# Designing a minibinder against phosphoribosyl-AMP cyclohydrolase

The target is phosphoribosyl-AMP cyclohydrolase: MLKVDRSLLNKIDFEKGNGLIPVVTQDVNTKKVLMVAYVNKEALEKTLETGFAHYYSRSRKELWKKGETSGHVQKVVNVYIDCDEDTLLYEVEQTGVACHTGEYSCFFRKLAEREDE

The starting binder is: QNFYELSDDRKREIVIQLFKQVLARLKGRAPALYERIRMRMLYWLDSPDADPVIALESMIRLIREAIASGELSAANQ

Modelled complex:
Amino acid sequence: MLKVDRSLLNKIDFEKGNGLIPVVTQDVNTKKVLMVAYVNKEALEKTLETGFAHYYSRSRKELWKKGETSGHVQKVVNVYIDCDEDTLLYEVEQTGVACHTGEYSCFFRKLAEREDE
Amino acid sequence: QNFYELSDDRKREIVIQLFKQVLARLKGRAPALYERIRMRMLYWLDSPDADPVIALESMIRLIREAIASGELSAANQ
Repeated sequence: MLKVDRSLLNKIDFEKGNGLIPVVTQDVNTKKVLMVAYVNKEALEKTLETGFAHYYSRSRKELWKKGETSGHVQKVVNVYIDCDEDTLLYEVEQTGVACHTGEYSCFFRKLAEREDE
Repeated sequence: QNFYELSDDRKREIVIQLFKQVLARLKGRAPALYERIRMRMLYWLDSPDADPVIALESMIRLIREAIASGELSAANQ
């Protein structure tokens, strides 16, 4: 069960994003960033209540539990709010893979890299 | 109907049916490939904002890889 700081919860600026907050989701063990998705207030409240990551689908306009059908759920360990109170970080224990492509992380294609360390 | 002109909802419905058709044809013939394609469908269904075209390409890649490795033919024995 997640212990929630209600004063911080009430500070989250859902209005700036028309009801939506971006969430960066990171594996608590590997520190790999797994994905970015969105939550509305209901999806965040469901996540805090259940301890498993729920997001809001912009294309389907519905709440969804990550991994509900595949079993590859995200058990939430910590939730952080950013300095501007308009973005969240979920630190999760990831079961299996996080990306719909079958990759562990959605960030697997390198667009650029610095040459000559 | 031109697939690429369809709404994302229609594309999604068609790709789901394609997954189901492939799974039906693999049933009992290639159990490891069947399971990988089934799981890929489930990963995609767990990501409702994901592009249906990317899901379809992912299934095609799994089939191509299984043919190249001989797994599909071996599973049919």

All structures and binding outcomes here are computed predictions, not measurements.

## The binder's second helix and the loop after it

Trial 1 makes Pro48Phe, and the variant is predicted to bind less avidly than the current lead, the starting design. In the binder's loop, Pro48 rests against target Ser57, Arg60 and Trp64, and its backbone hydrogen-bonds to target Ser59. The variant has no reliable predicted placement, perhaps because phenylalanine is too bulky or lacks proline's restraint on the backbone.

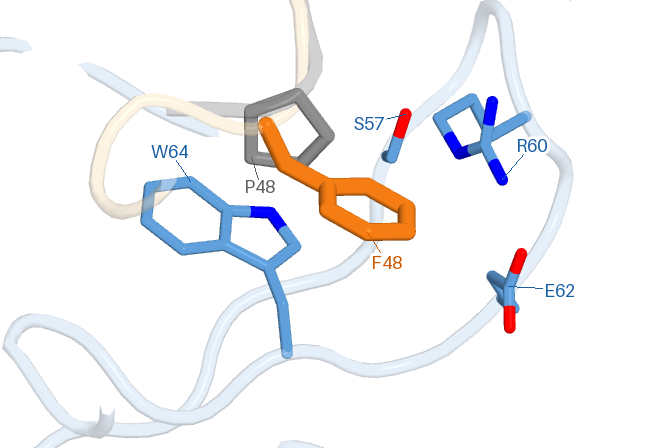
Pro48Phe is shown with the old side chain gray, the new one orange, and target Ser57, Arg60, Glu62 and Trp64 blue. The close-ups each come from a single predicted structure, whose polar contacts are dashed; the text goes by what most predictions agree on, which may be fewer bonds.

Trial 2 pairs Asp46Leu with Asp49Thr, and modelling suggests that they hinder recognition. Asp46, on helix 2, hydrogen-bonds to target Thr69 and Ser70, while Asp49, in the loop, bonds to target Ser57, Arg58 and Ser59. The variant's binding position is uncertain. Removing both carboxylates plausibly undoes these bonds, though neither edit is isolated.

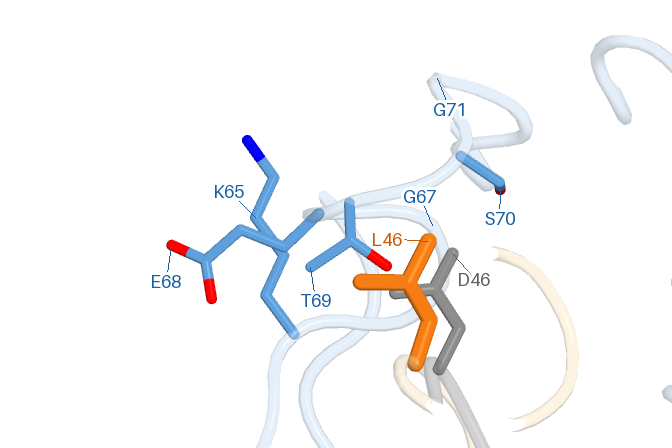
Asp46Leu, with the variant laid onto the earlier design's pose, is shown near target Gly67, Thr69 and Ser70.

Trial 3 combines Leu42Asp and Ser47Leu, and this variant is predicted to bind less tightly than the current lead. Leu42 lies against target Ser70, and Ser47 hydrogen-bonds to target Lys66 and touches target His100. No dependable complex emerges, so the new charge, the added bulk or both could be responsible.

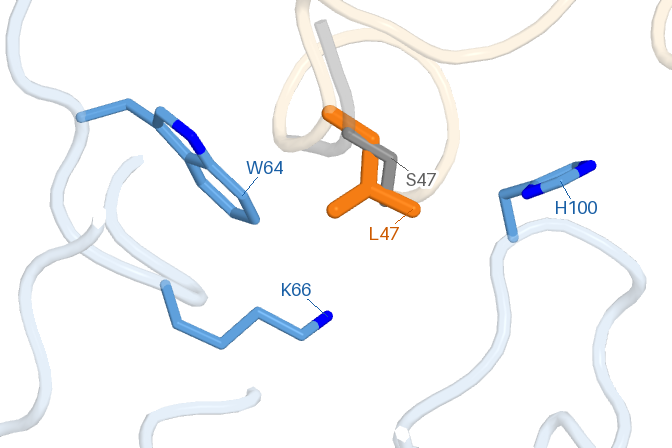
Ser47Leu is shown with target Trp64, Lys66 and His100.

Trial 4 makes Ser47Asn, and predicted recognition stays about the same. Asn47 trades serine's contacts for one with target Trp64, and binder Pro48 loses its backbone bond to target Ser59. Gains and losses appear to cancel, and the edit is not kept.

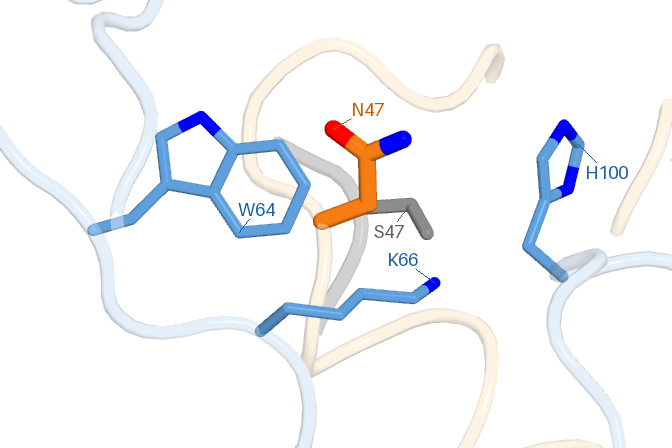
Ser47Asn is shown with target Trp64, Lys66 and His100.

Trial 5 joins Tyr43Gln to Asp46Thr, and the variant is predicted to bind less avidly than the current lead. Tyr43 reaches from helix 2 to target His72, Val97, His100 and Gly102. With both its ring and the Asp46 carboxylate gone, the binder cannot be placed with confidence, and the cost cannot be divided between the edits.

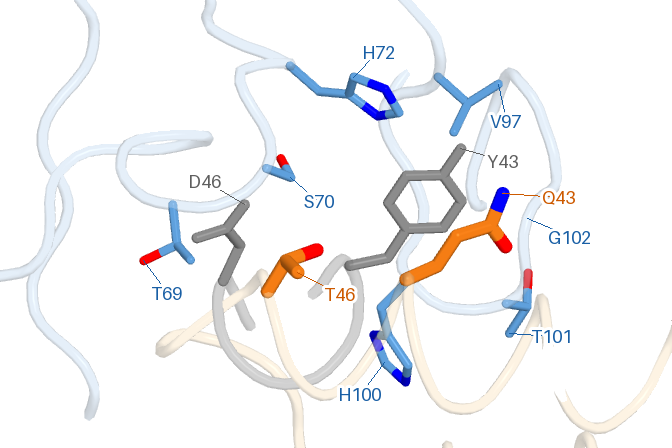
Tyr43Gln and Asp46Thr are shown with target Thr69, Ser70, His72, Val97 and His100.

Trial 6 makes Pro48Asp, which modelling suggests hinders recognition. Proline's fit against target Ser57, Arg60 and Trp64 gives way to an uncertain complex, although aspartate might in principle pair with the arginine. Since aromatic and acidic replacements both fare worse, proline's compact, rigid ring probably matters.

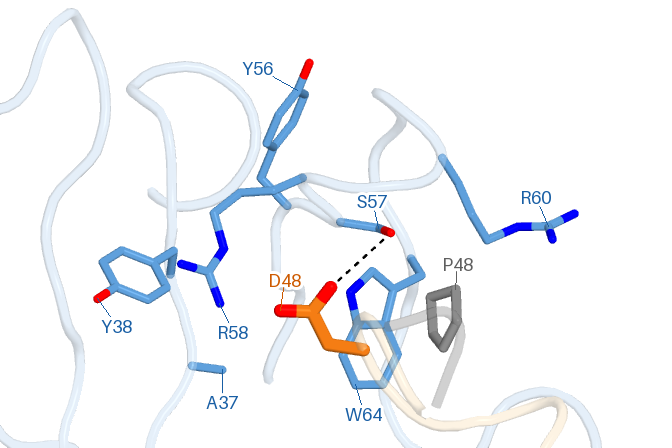
Pro48Asp is shown with target Tyr56, Ser57, Arg58, Arg60 and Trp64.

## Around target Thr69, Thr101 and Lys66

Trial 7 makes Leu45His on helix 2, and the variant is predicted to bind about as tightly as the current lead. Either side chain only grazes target Thr69, which may explain the tolerance. Elsewhere, binder Asp9 loses its salt bridge to target Arg60 without evident cost. The edit is set aside.

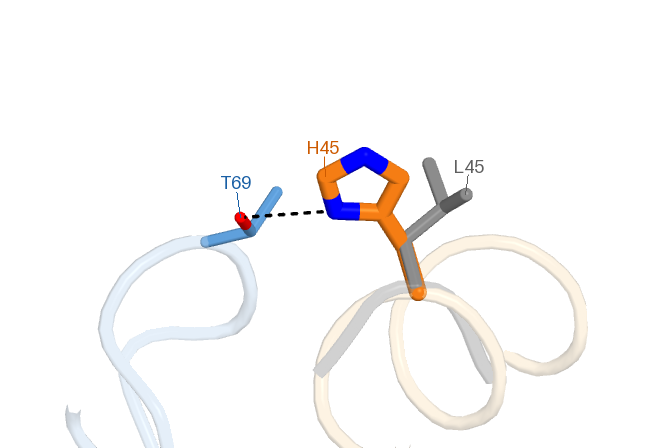
Leu45His is shown beside target Thr69.

Trial 8 makes Arg40Gln on the same helix, and computed recognition is intact. Arg40 leans on target Thr101 and hydrogen-bonds to its backbone, whereas Gln40 bonds to the backbone of target His100. A neutral polar group seems able to stand in for the charged one, but with no gain, Arg40 stays.

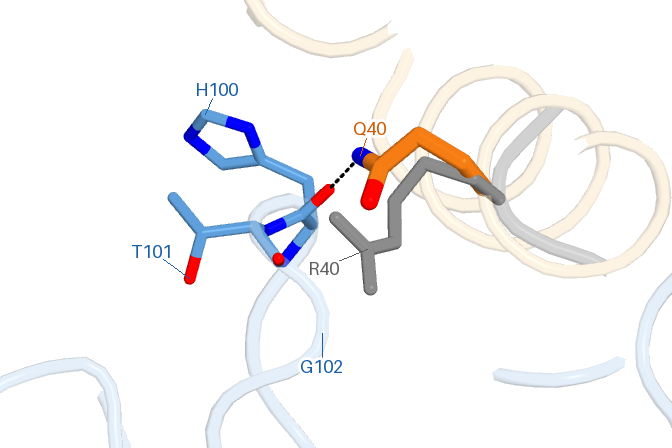
Arg40Gln is shown with target His100, Thr101 and Gly102.

Trial 9 makes Ser47Asp, and the variant is expected to bind about as well as the current lead. Like asparagine, aspartate leaves target Lys66 and His100 for Trp64, and binder Pro48 again loses its bond to target Ser59. The negative charge forms no salt bridge with the lysine, and the edit is dropped.

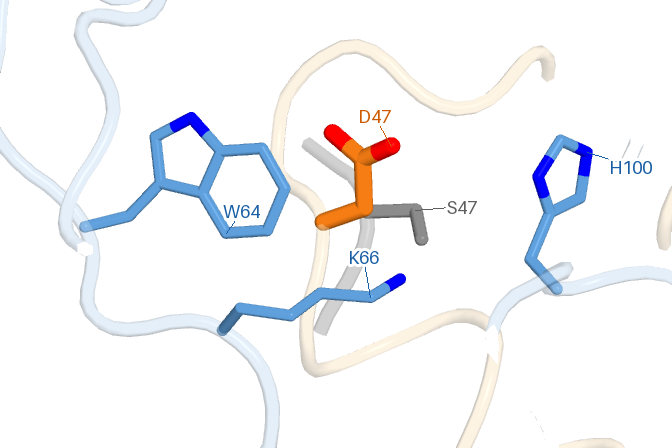
Ser47Asp is shown with target Trp64, Lys66 and His100.

## The target loops bearing Ser59 and Ser70

Trial 10 pairs Leu42Ile with Leu45Phe, and modelling suggests that they hinder recognition. Leu42 meets target Ser70 and Leu45 skims target Thr69, but the variant has no trustworthy arrangement to compare. Isoleucine's branching near the backbone or phenylalanine's bulk might keep helix 2 from settling against this loop.

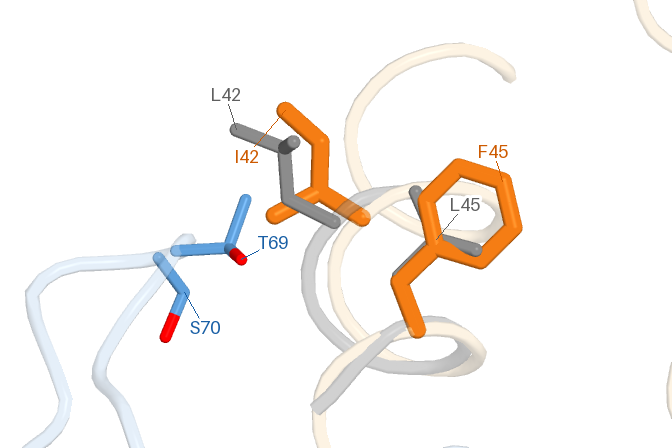
Leu42Ile and Leu45Phe are shown with target Thr69 and Ser70.

Trial 11 combines Leu42Gln and Asp49Pro, and this variant is predicted to bind less tightly than the current lead. Its position on the target is unresolved. Proline cannot reproduce the bonds from Asp49 to the target's Ser57 and Ser59 side chains and Arg58 and Ser59 backbone. That is a plausible cause, although Gln42 may contribute.

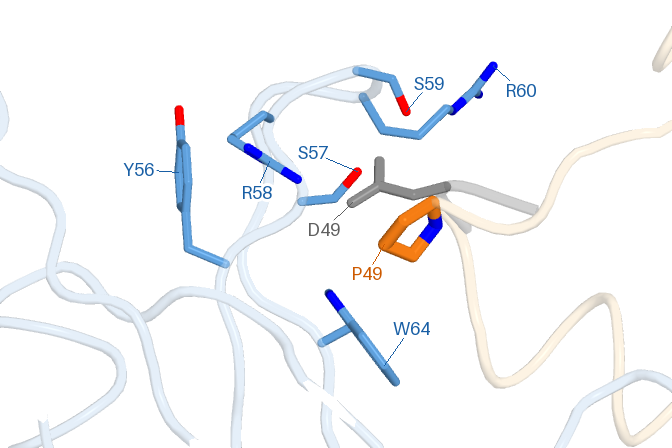
Asp49Pro is shown with target Ser57, Arg58, Ser59 and Arg60.

Trial 12 makes Asp46Ser alone, and predicted recognition is poorer. Aspartate bonds to both the backbone and side chains of target Thr69 and Ser70, while the serine variant yields no convincing complex. A carboxylate can accept hydrogen bonds from several directions at once, a role that a short, neutral hydroxyl probably cannot fill.

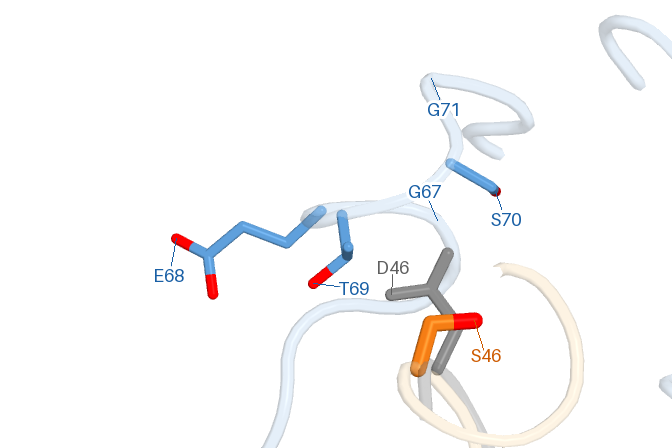
Asp46Ser is shown with target Gly67, Glu68, Thr69 and Ser70.

## Around target His100, His72 and Trp64

Trial 13 makes Ile54Thr on helix 3, and the variant is expected to bind about as well as the current lead. Both side chains touch target His100, so this contact apparently tolerates a smaller, more polar residue. The starting design remains the current lead.

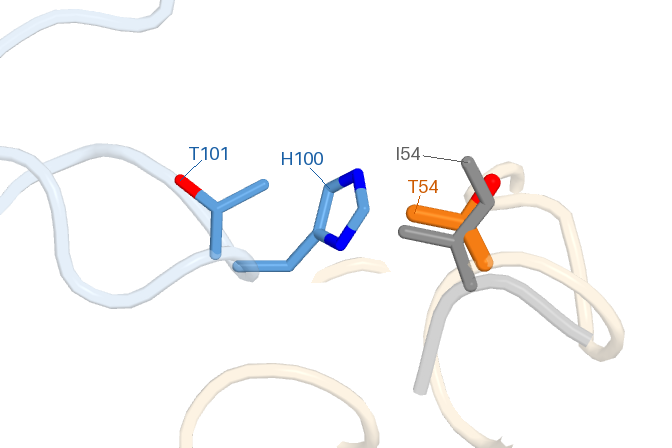
Ile54Thr is shown with target His100 and Thr101.

Trial 14 pairs Leu42Ala with Tyr43Asn, and modelling suggests that they enhance recognition. Ala42 touches target Thr69 as well as Ser70, and Asn43 replaces tyrosine's broad packing with hydrogen bonds to target Ser70 and His72. Binder Met39 now meets target His72, and Asp46 gains a bond to the backbone of target Glu68. Smaller side chains may let helix 2 sit more snugly, though neither edit can take sole credit. Both are carried forward.

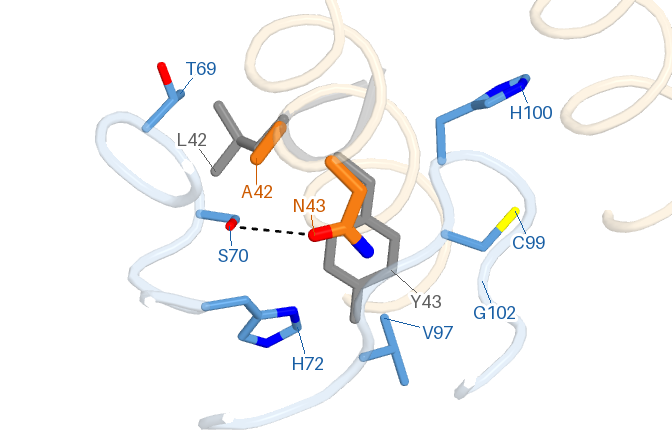
Leu42Ala and Tyr43Asn are shown with target Thr69, Ser70, His72 and His100.

Trial 15 makes Ser47Asn on this new background, and the variant is predicted to bind more tightly than the current lead. As before, residue 47 exchanges target Lys66 and His100 for Trp64, and Pro48 loses its bond to target Ser59. This time binder Trp44 also settles against target His100. Asp46 gains a salt bridge with target Lys66 and a bond to the Gly67 backbone, while releasing its bond to the Thr69 side chain. These shifts may explain why an edit that is neutral in trial 4 helps here, and it is kept.

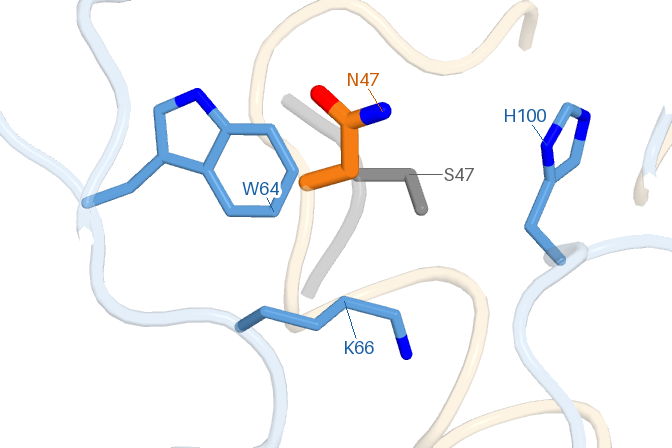
Ser47Asn is shown with target Trp64, Lys66 and His100.

Trial 16 makes Trp44Phe on helix 2, and computed recognition is better. The smaller ring only brushes target His100, which binder Asn43 now contacts, and Asp46 loses its salt bridge to target Lys66. The contacts alone do not explain the gain. This variant becomes the current lead.

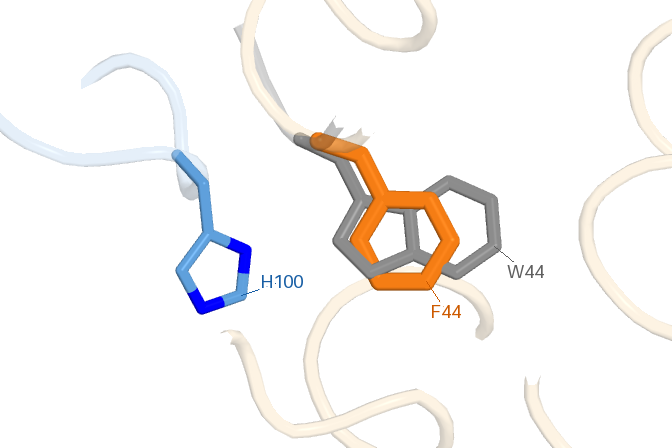
Trp44Phe is shown beside target His100.

## The target loop from Gly67 to Ser70

Trial 17 makes Asp46Tyr, and the variant is predicted to bind far less avidly than the current lead. Asp46 hydrogen-bonds along the target backbone from Gly67 to Ser70 and to the Ser70 hydroxyl. With tyrosine, no credible bound arrangement is found. As with serine, losing the carboxylate probably breaks this network, and the large ring may also crowd the loop. Asp46 stays.

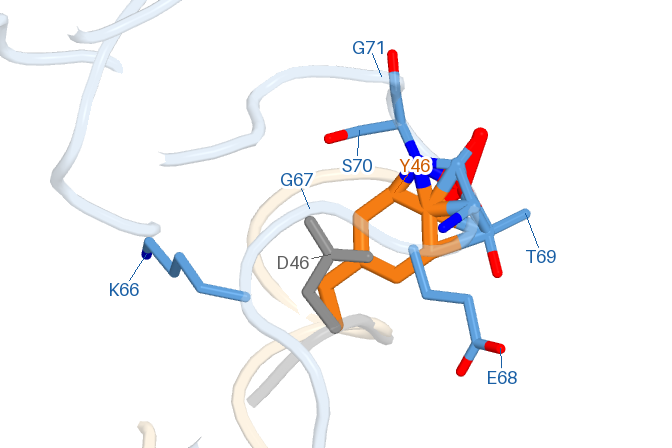
Asp46Tyr is shown with target Lys66, Gly67, Glu68, Thr69 and Ser70.

## The interface as a whole

The best design comes from trial 16 and carries Leu42Ala, Tyr43Asn, Trp44Phe and Ser47Asn. It is predicted to bind far better than the start, through a confidently modelled interface.

Its sequence is: QNFYELSDDRKREIVIQLFKQVLARLKGRAPALYERIRMRMANFLDNPDADPVIALESMIRLIREAIASGELSAANQ

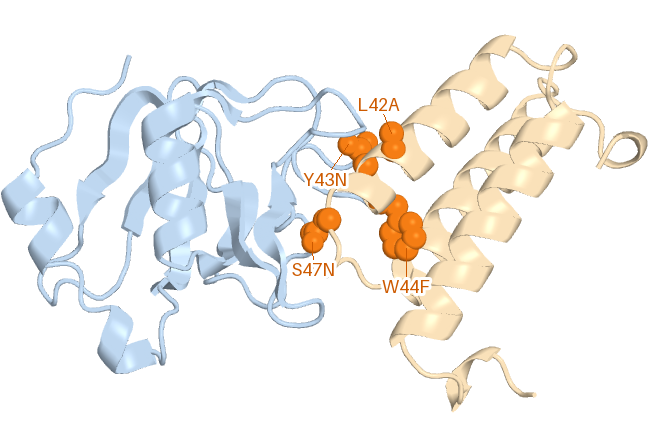
The final complex shows the target in pale blue and the binder in pale orange, with side chains that differ from the start as orange spheres.

The predictions favor a binder whose second helix and following loop offer compact, mostly polar side chains to the target's loops. The clearest preferences, each supported by single edits, are aspartate at 46 for target Gly67 to Ser70 and proline at 48 against target Ser57, Arg60, Glu62 and Trp64. Asp49, bonded to target Ser57 through Ser59, also looks worth preserving, though it is changed only in paired edits.

Around these, the predictions favor small Ala42 together with hydrogen-bonding Asn43 near target Ser70 and His72. On that background they also favor Asn47 against target Trp64, and then phenylalanine over tryptophan at 44. Binder positions 40, 45 and 54 tolerate the polar replacements tried in the starting design, without benefit. The changes to avoid are replacing Asp46 or Pro48 and, on the weaker evidence of paired edits, removing the Asp49 carboxylate or adding hydrophobic bulk at 45 or 47.